# Mutations in a nanobody designed against a LexA repressor DNA-binding domain

The target is a LexA repressor DNA-binding domain-containing protein from unclassified Candidatus Saccharibacteria.

Target sequence: MNASPQNPRATKKQHELLSFIDGFIKGNGYGPSYREVMRALEYKSVSTVAAHINSLIAKGYLEKTDTSARSLRMAHMPESEQPHSAWLRQALRQKRTTLRTVDTATSREQVAAIDTVARLFDITL

Starting nanobody, numbered sequentially along the chain: EVQLVESGGGVVQPGGSLRLSCVASRIDLSDRIMAWYRQTPGNQRDWLATISRRGGTIYADSVKGRFTVSRDNAKNTVYLQMNSLRPEDTALYYCRDLRGSYWGQGTLVTVSS

The two are predicted to dock like this:
Amino acid sequence: MNASPQNPRATKKQHELLSFIDGFIKGNGYGPSYREVMRALEYKSVSTVAAHINSLIAKGYLEKTDTSARSLRMAHMPESEQPHSAWLRQALRQKRTTLRTVDTATSREQVAAIDTVARLFDITL
Amino acid sequence: EVQLVESGGGVVQPGGSLRLSCVASRIDLSDRIMAWYRQTPGNQRDWLATISRRGGTIYADSVKGRFTVSRDNAKNTVYLQMNSLRPEDTALYYCRDLRGSYWGQGTLVTVSS
Repeated sequence: MNASPQNPRATKKQHELLSFIDGFIKGNGYGPSYREVMRALEYKSVSTVAAHINSLIAKGYLEKTDTSARSLRMAHMPESEQPHSAWLRQALRQKRTTLRTVDTATSREQVAAIDTVARLFDITL
Repeated sequence: EVQLVESGGGVVQPGGSLRLSCVASRIDLSDRIMAWYRQTPGNQRDWLATISRRGGTIYADSVKGRFTVSRDNAKNTVYLQMNSLRPEDTALYYCRDLRGSYWGQGTLVTVSS
């Protein structure tokens, strides 16, 4: 079964907010307060934080189990990679980027090899 | 292309200290919110700390009081000062720009006697 529901794409600012919330929850086991979000991401007020969080809940990126900010969770989303695959993607991206700054026959062959490895592991670079 | 390069990792005994650096190229960190993560083999990256543009910081419970994040915008660099290191701090450490999708390559910290 390859088909899974997909959430709408996040804007860069929404990605920033989601990344902080995801990290905070993974690091602490509970959601950040709106004041913690405000401090970390420099929002002007708690009400602005709440509005952005409510928008992300409406878009399906986040959910709450009660009215407390501590109950924020990342909505269930398709997991497209294992932890090792995430590390490998980053390593391949960095090496490919470096090799592309050097335009030789050897570096072009090495980029092609990286692209082949990515394809074999279903990694999007 | 934007690059984030972590450095300063190494082998240290329990109780020791290390200072990690994250240097950016082709991106001005002064207007970015930056974070540190770490990863052990077979696990997802664990968030450790975030530092805002104005220097506001938030830490994971597991590192509060031991780790300090700071920034030096003139050097386009973010730092992670790690004190009172424990064997469970052994990991590959990454910095990240939270707005974008830019990750560093990671720098390895090994805490062992």

All structures and binding outcomes described here are computational predictions, not measurements.

Step 1. Following I58F in CDR2, predicted binding is essentially unaltered, and the starting design is retained. The binder's I58 lies against the target's F20, F24, E36, R39 and A40, all in helices. Phenylalanine keeps F20, R39 and A40 but loses the other two, so the larger hydrophobic group appears to fit without adding anything.

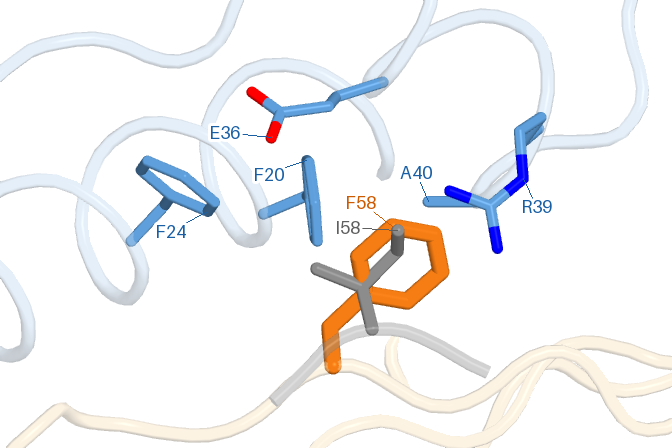
I58F beside target F20, F24, E36, R39 and A40, with the old side chain in gray, the new one in orange and target residues in blue. In every panel, a dashed line is a polar contact in that particular model; the description keeps to bonds found in a majority of the models.

Step 2. The predicted outcome of R54K in CDR2 is no real change, and the mutation is set aside. Arginine forms a salt bridge with E42, in a target loop. Lysine loses that bridge but still rests against E42 and hydrogen-bonds to it through the backbone, suggesting that the ion pair is dispensable.

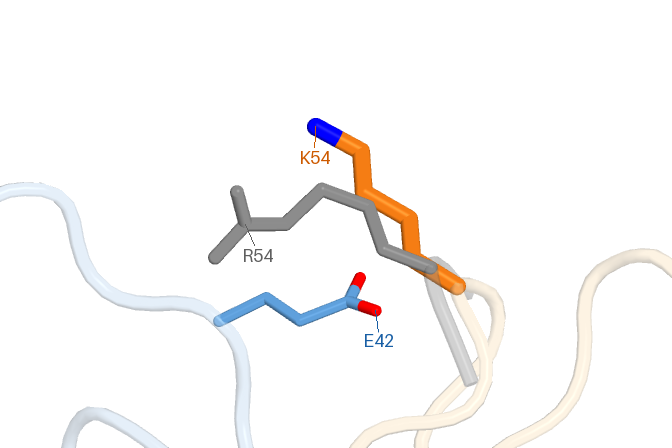
R54K beside target E42.

Step 3. As far as predicted binding goes, S52R + R99N is severely detrimental and is rejected. In the binder, S52 of CDR2 hydrogen-bonds to target E42, while R99 of CDR3 touches target K12 and pairs with E16. The variant has no reliable docking arrangement. Arginine may crowd a site suited to serine, but the effects of the two mutations cannot be separated.

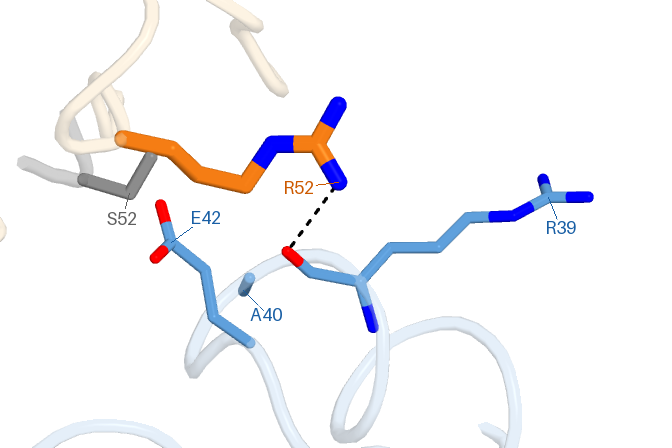
S52R beside target R39, A40 and E42.

Step 4. R54Y yields a binder predicted to grip the target less firmly than the best design so far, and it is discarded. Tyrosine keeps the packing and backbone hydrogen bond to target E42 and loses the salt bridge. Lysine did the same without penalty, so these contacts do not explain the decline. The rigid ring may be harder to accommodate.

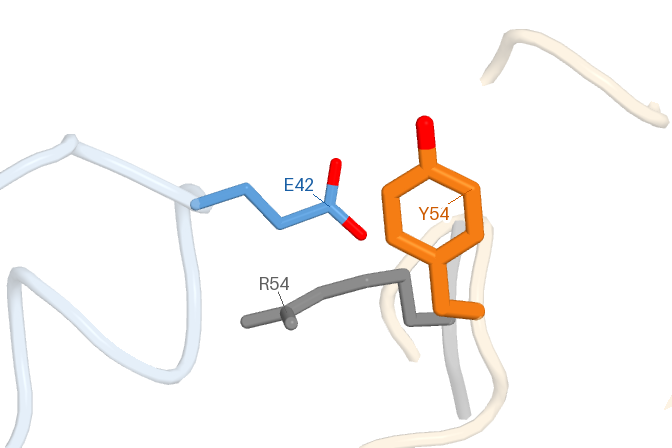
R54Y beside target E42.

Step 5. With Y59H in CDR2, the binder is expected to bind much as before, and tyrosine stays. Y59 only grazes target N28, and histidine makes no lasting contact. With minor gains and losses elsewhere, this side chain seems to contribute little directly.

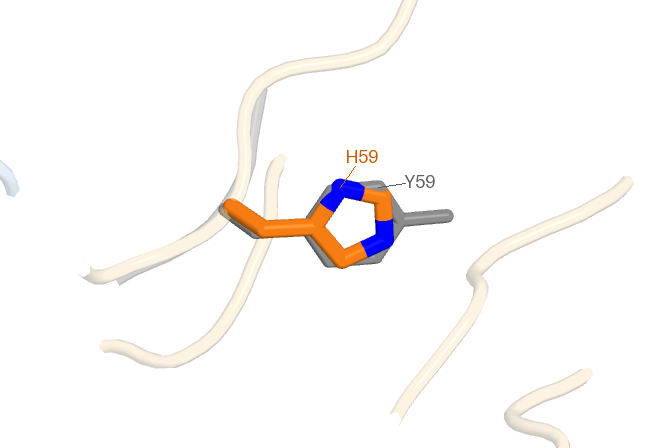
Y59H, with no target residue near enough to be drawn.

Step 6. With S52H + R54L in place, the binder falls far below the best design so far in predicted binding, and both mutations are dropped. The two original CDR2 residues engage target E42, whereas the variant cannot be placed with confidence. Enlarging the serine and putting a hydrophobic group near a carboxylate could each do harm, and neither is tested alone.

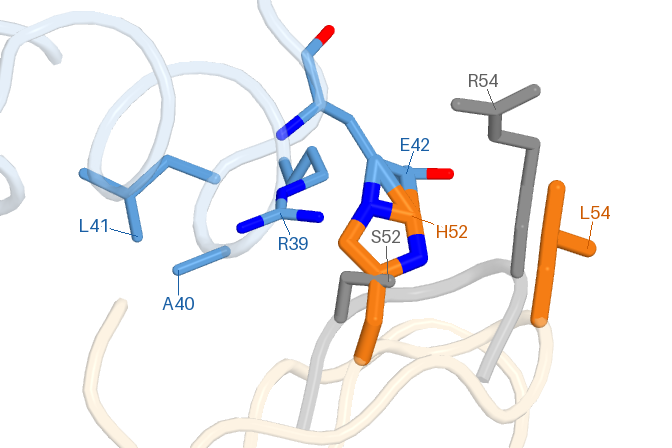
S52H + R54L beside target R39, A40, L41 and E42.

Step 7. Following I33G in CDR1, predicted binding is greatly reduced, so isoleucine remains. I33 rests against target L41, and the glycine variant has no dependable binding mode. Removing the side chain probably forfeits that packing and may also loosen the binder's backbone.

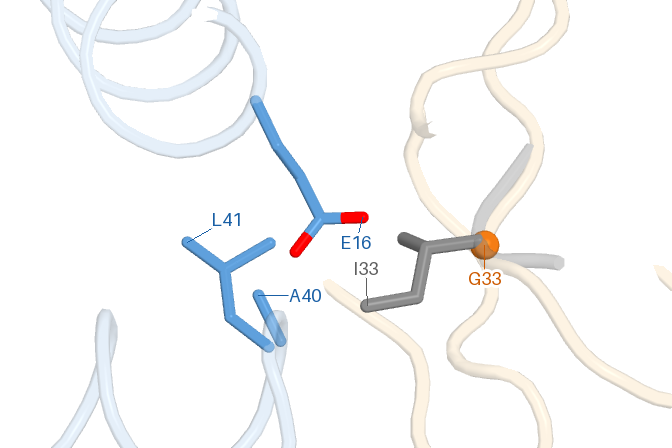
I33G, superposed on the earlier design's pose, beside target E16, A40 and L41.

Step 8. The predicted outcome of I58P is a large loss, and it is rejected. Isoleucine covers the target patch around F20, F24 and A40, but with proline no convincing complex emerges. Since phenylalanine is tolerated, the likely cause is proline's shorter reach or its restriction of the CDR2 backbone.

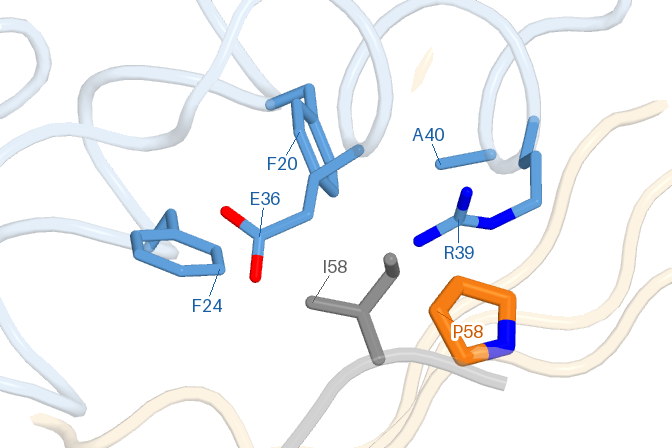
I58P beside target F20, F24, E36, R39 and A40.

Step 9. For predicted binding, R99Y in CDR3 is beneficial, and the variant becomes the best design so far. Tyrosine gives up arginine's salt bridge to target E16, but lies against both K12 and H15 and hydrogen-bonds to H15 through its backbone. The binder's L98 also gains a backbone hydrogen bond to target S19, while R96 loses its bond to that residue. A neutral ring plausibly suits the neighborhood of K12 better than another positive charge.

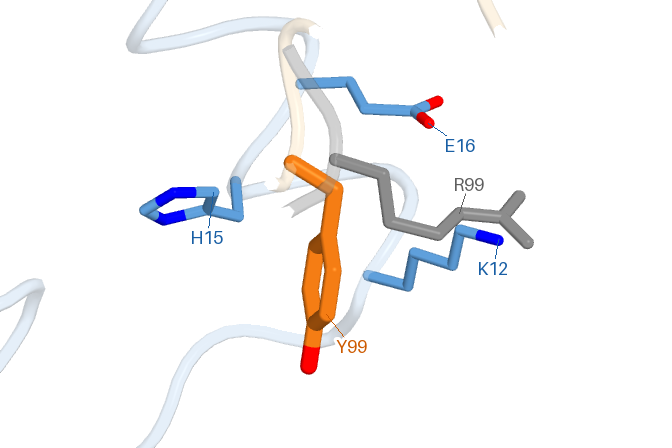
R99Y beside target K12, H15 and E16, with the old binder superposed on the new pose.

Step 10. S101N in CDR3 yields a binder with a weaker predicted grip than the R99Y design, and it is not kept. Neither side chain contacts the target consistently. The pose nevertheless moves, and the binder's I58 loses target F24 and R39 while D61 loses N28. The effect appears indirect, and the contacts do not reveal its cause.

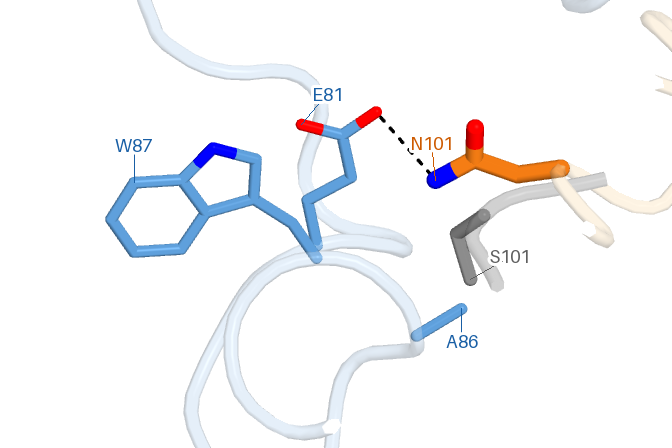
S101N near target E81, A86 and W87, with the old binder superposed on the new pose.

Step 11. With I33T, the binder is expected to bind about as avidly as before, and the R99Y design stands. Threonine, branched like isoleucine, preserves the packing on target L41 and adds a hydrogen bond to E16. Losses elsewhere, including the backbone hydrogen bond from binder R53 to target E42, may offset that gain.

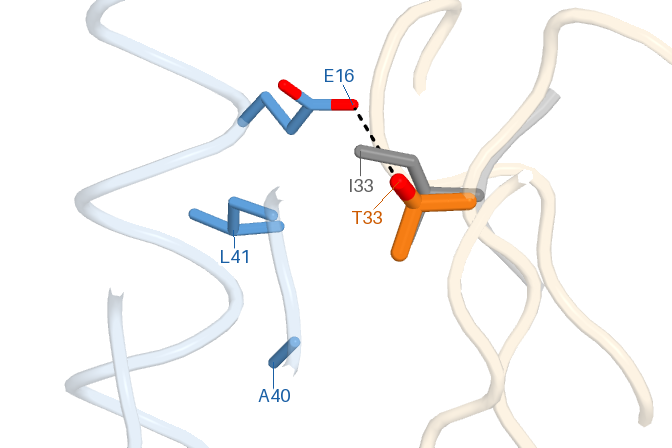
I33T beside target E16, A40 and L41.

Step 12. With G56N in CDR2, the binder outperforms the best design so far in predicted binding, and the mutation joins R99Y. Glycine scarcely reaches target R39, whereas asparagine lies against it and hydrogen-bonds to its backbone. This new polar anchor seems to outweigh the loss of the salt bridge and packing between binder R53 and target E42.

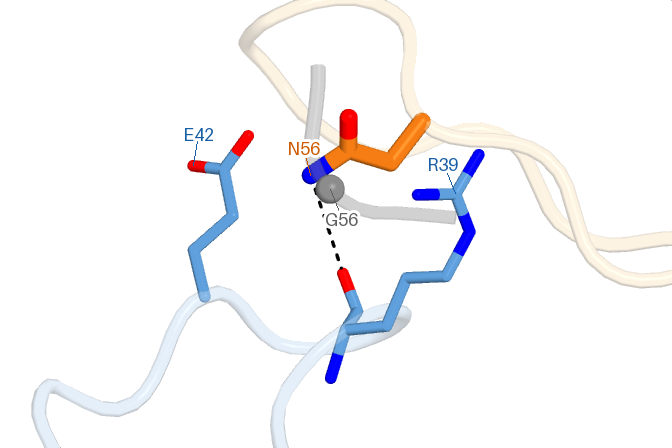
G56N beside target R39 and E42.

Step 13. Following I58F, now added to G56N + R99Y, predicted binding is reduced, and the variant is discarded. In this background isoleucine touches target F24, R39 and A40. Phenylalanine exchanges F24 for F20 and E36, and the adjacent binder residue T57 loses its backbone hydrogen bond to R39. That loss may explain why a mutation that was neutral in step 1 is costly here.

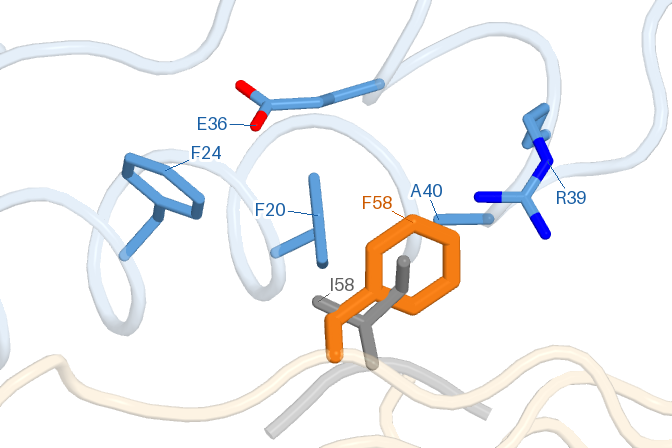
I58F beside target F20, F24, E36, R39 and A40.

Step 14. The predicted outcome of R54T is little change, so arginine is retained. R54 has no salt bridge to target E42 in this background. Threonine keeps the packing and backbone bond and adds another hydrogen bond to E42, while binder R53 loses its own backbone bond to it. Position 54 evidently does not need a positive charge.

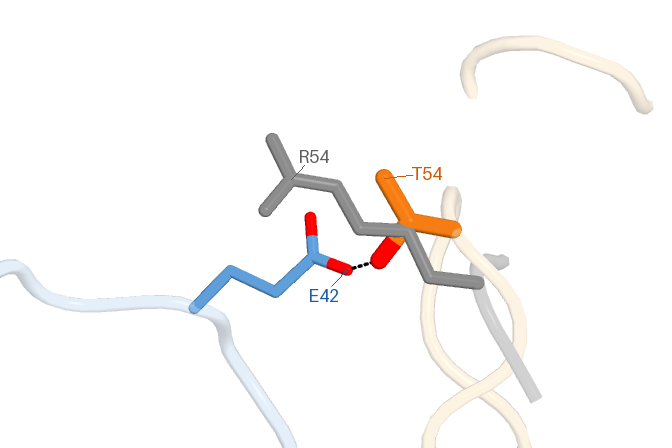
R54T beside target E42.

Step 15. In terms of predicted binding, I33T + I58F is beneficial, and both mutations are carried forward with G56N and R99Y. T33 keeps target L41 and hydrogen-bonds to the backbone of A40, while F58 again trades F24 for F20 and E36. The pose shifts, bringing binder W47 against target G27, S52 against A40 and R53 against E42. The binder's R32 and R53 no longer sit near the like-charged target K12, although R53 gives up a salt bridge to E16. Neither mutation helped alone in earlier steps, so the gain probably comes from the pair and the repositioning that accompanies it.

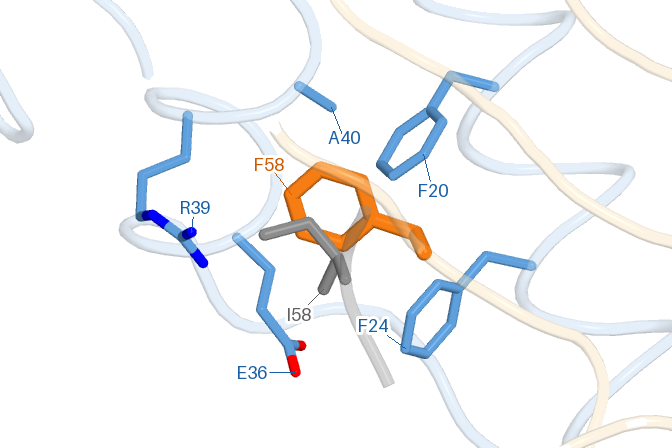
I58F beside target F20, F24, E36, R39 and A40.

Step 16. L98K in CDR3 yields a binder predicted to grip far less firmly than the best design so far, and it is rejected. Leucine lies against target F20, and the lysine variant has no trustworthy pose. Placing a charged amine against this aromatic surface probably disrupts a hydrophobic part of the interface.

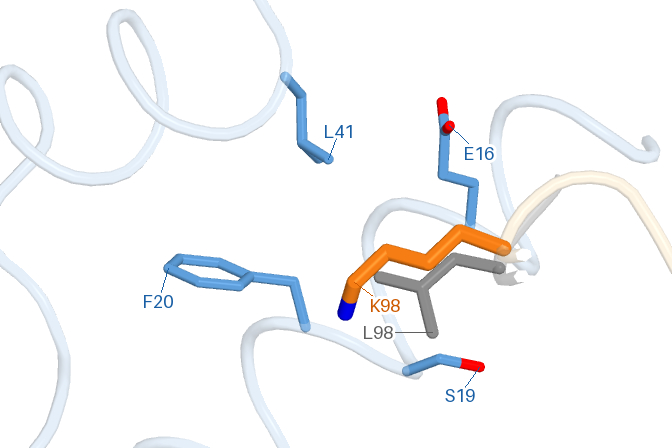
L98K, superposed on the earlier design's pose, beside target E16, S19, F20 and L41.

The best design overall is that of step 15, carrying I33T + G56N + I58F + R99Y. It is predicted to bind far better than the starting nanobody, and its interface is modelled with confidence.

Final sequence: EVQLVESGGGVVQPGGSLRLSCVASRIDLSDRTMAWYRQTPGNQRDWLATISRRGNTFYADSVKGRFTVSRDNAKNTVYLQMNSLRPEDTALYYCRDLYGSYWGQGTLVTVSS

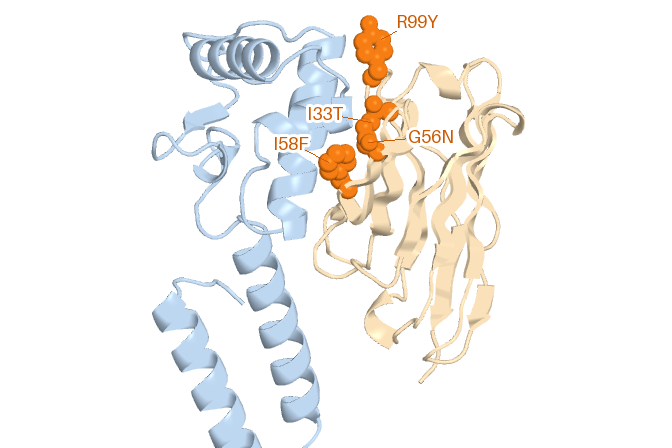
The final complex, with the target in pale blue, the binder in pale orange and the side chains that differ from the start as orange spheres.

The predictions favor a binder that covers target F20 with uncharged side chains, here T50, F58 and L98, while framework W47 lies against the target's G23, F24 and G27. Binder position 33 needs a side chain that reaches target L41, and threonine there is favored together with phenylalanine at 58. Around this core, the preferred contacts are polar: asparagine at 56 for target R39, and a small serine at 52 with the backbone of residues 53 and 54 for target E42. Position 54 accepts arginine, lysine or threonine. At position 99, tyrosine is preferred to arginine and finally rests against target K12, K13 and E16.

The predictions disfavor glycine at binder position 33, tyrosine at 54, proline at 58, lysine at 98 and asparagine at 101. Larger residues at 52 are suspect, though tested only alongside other mutations, and positive charge near target K12 is probably best avoided.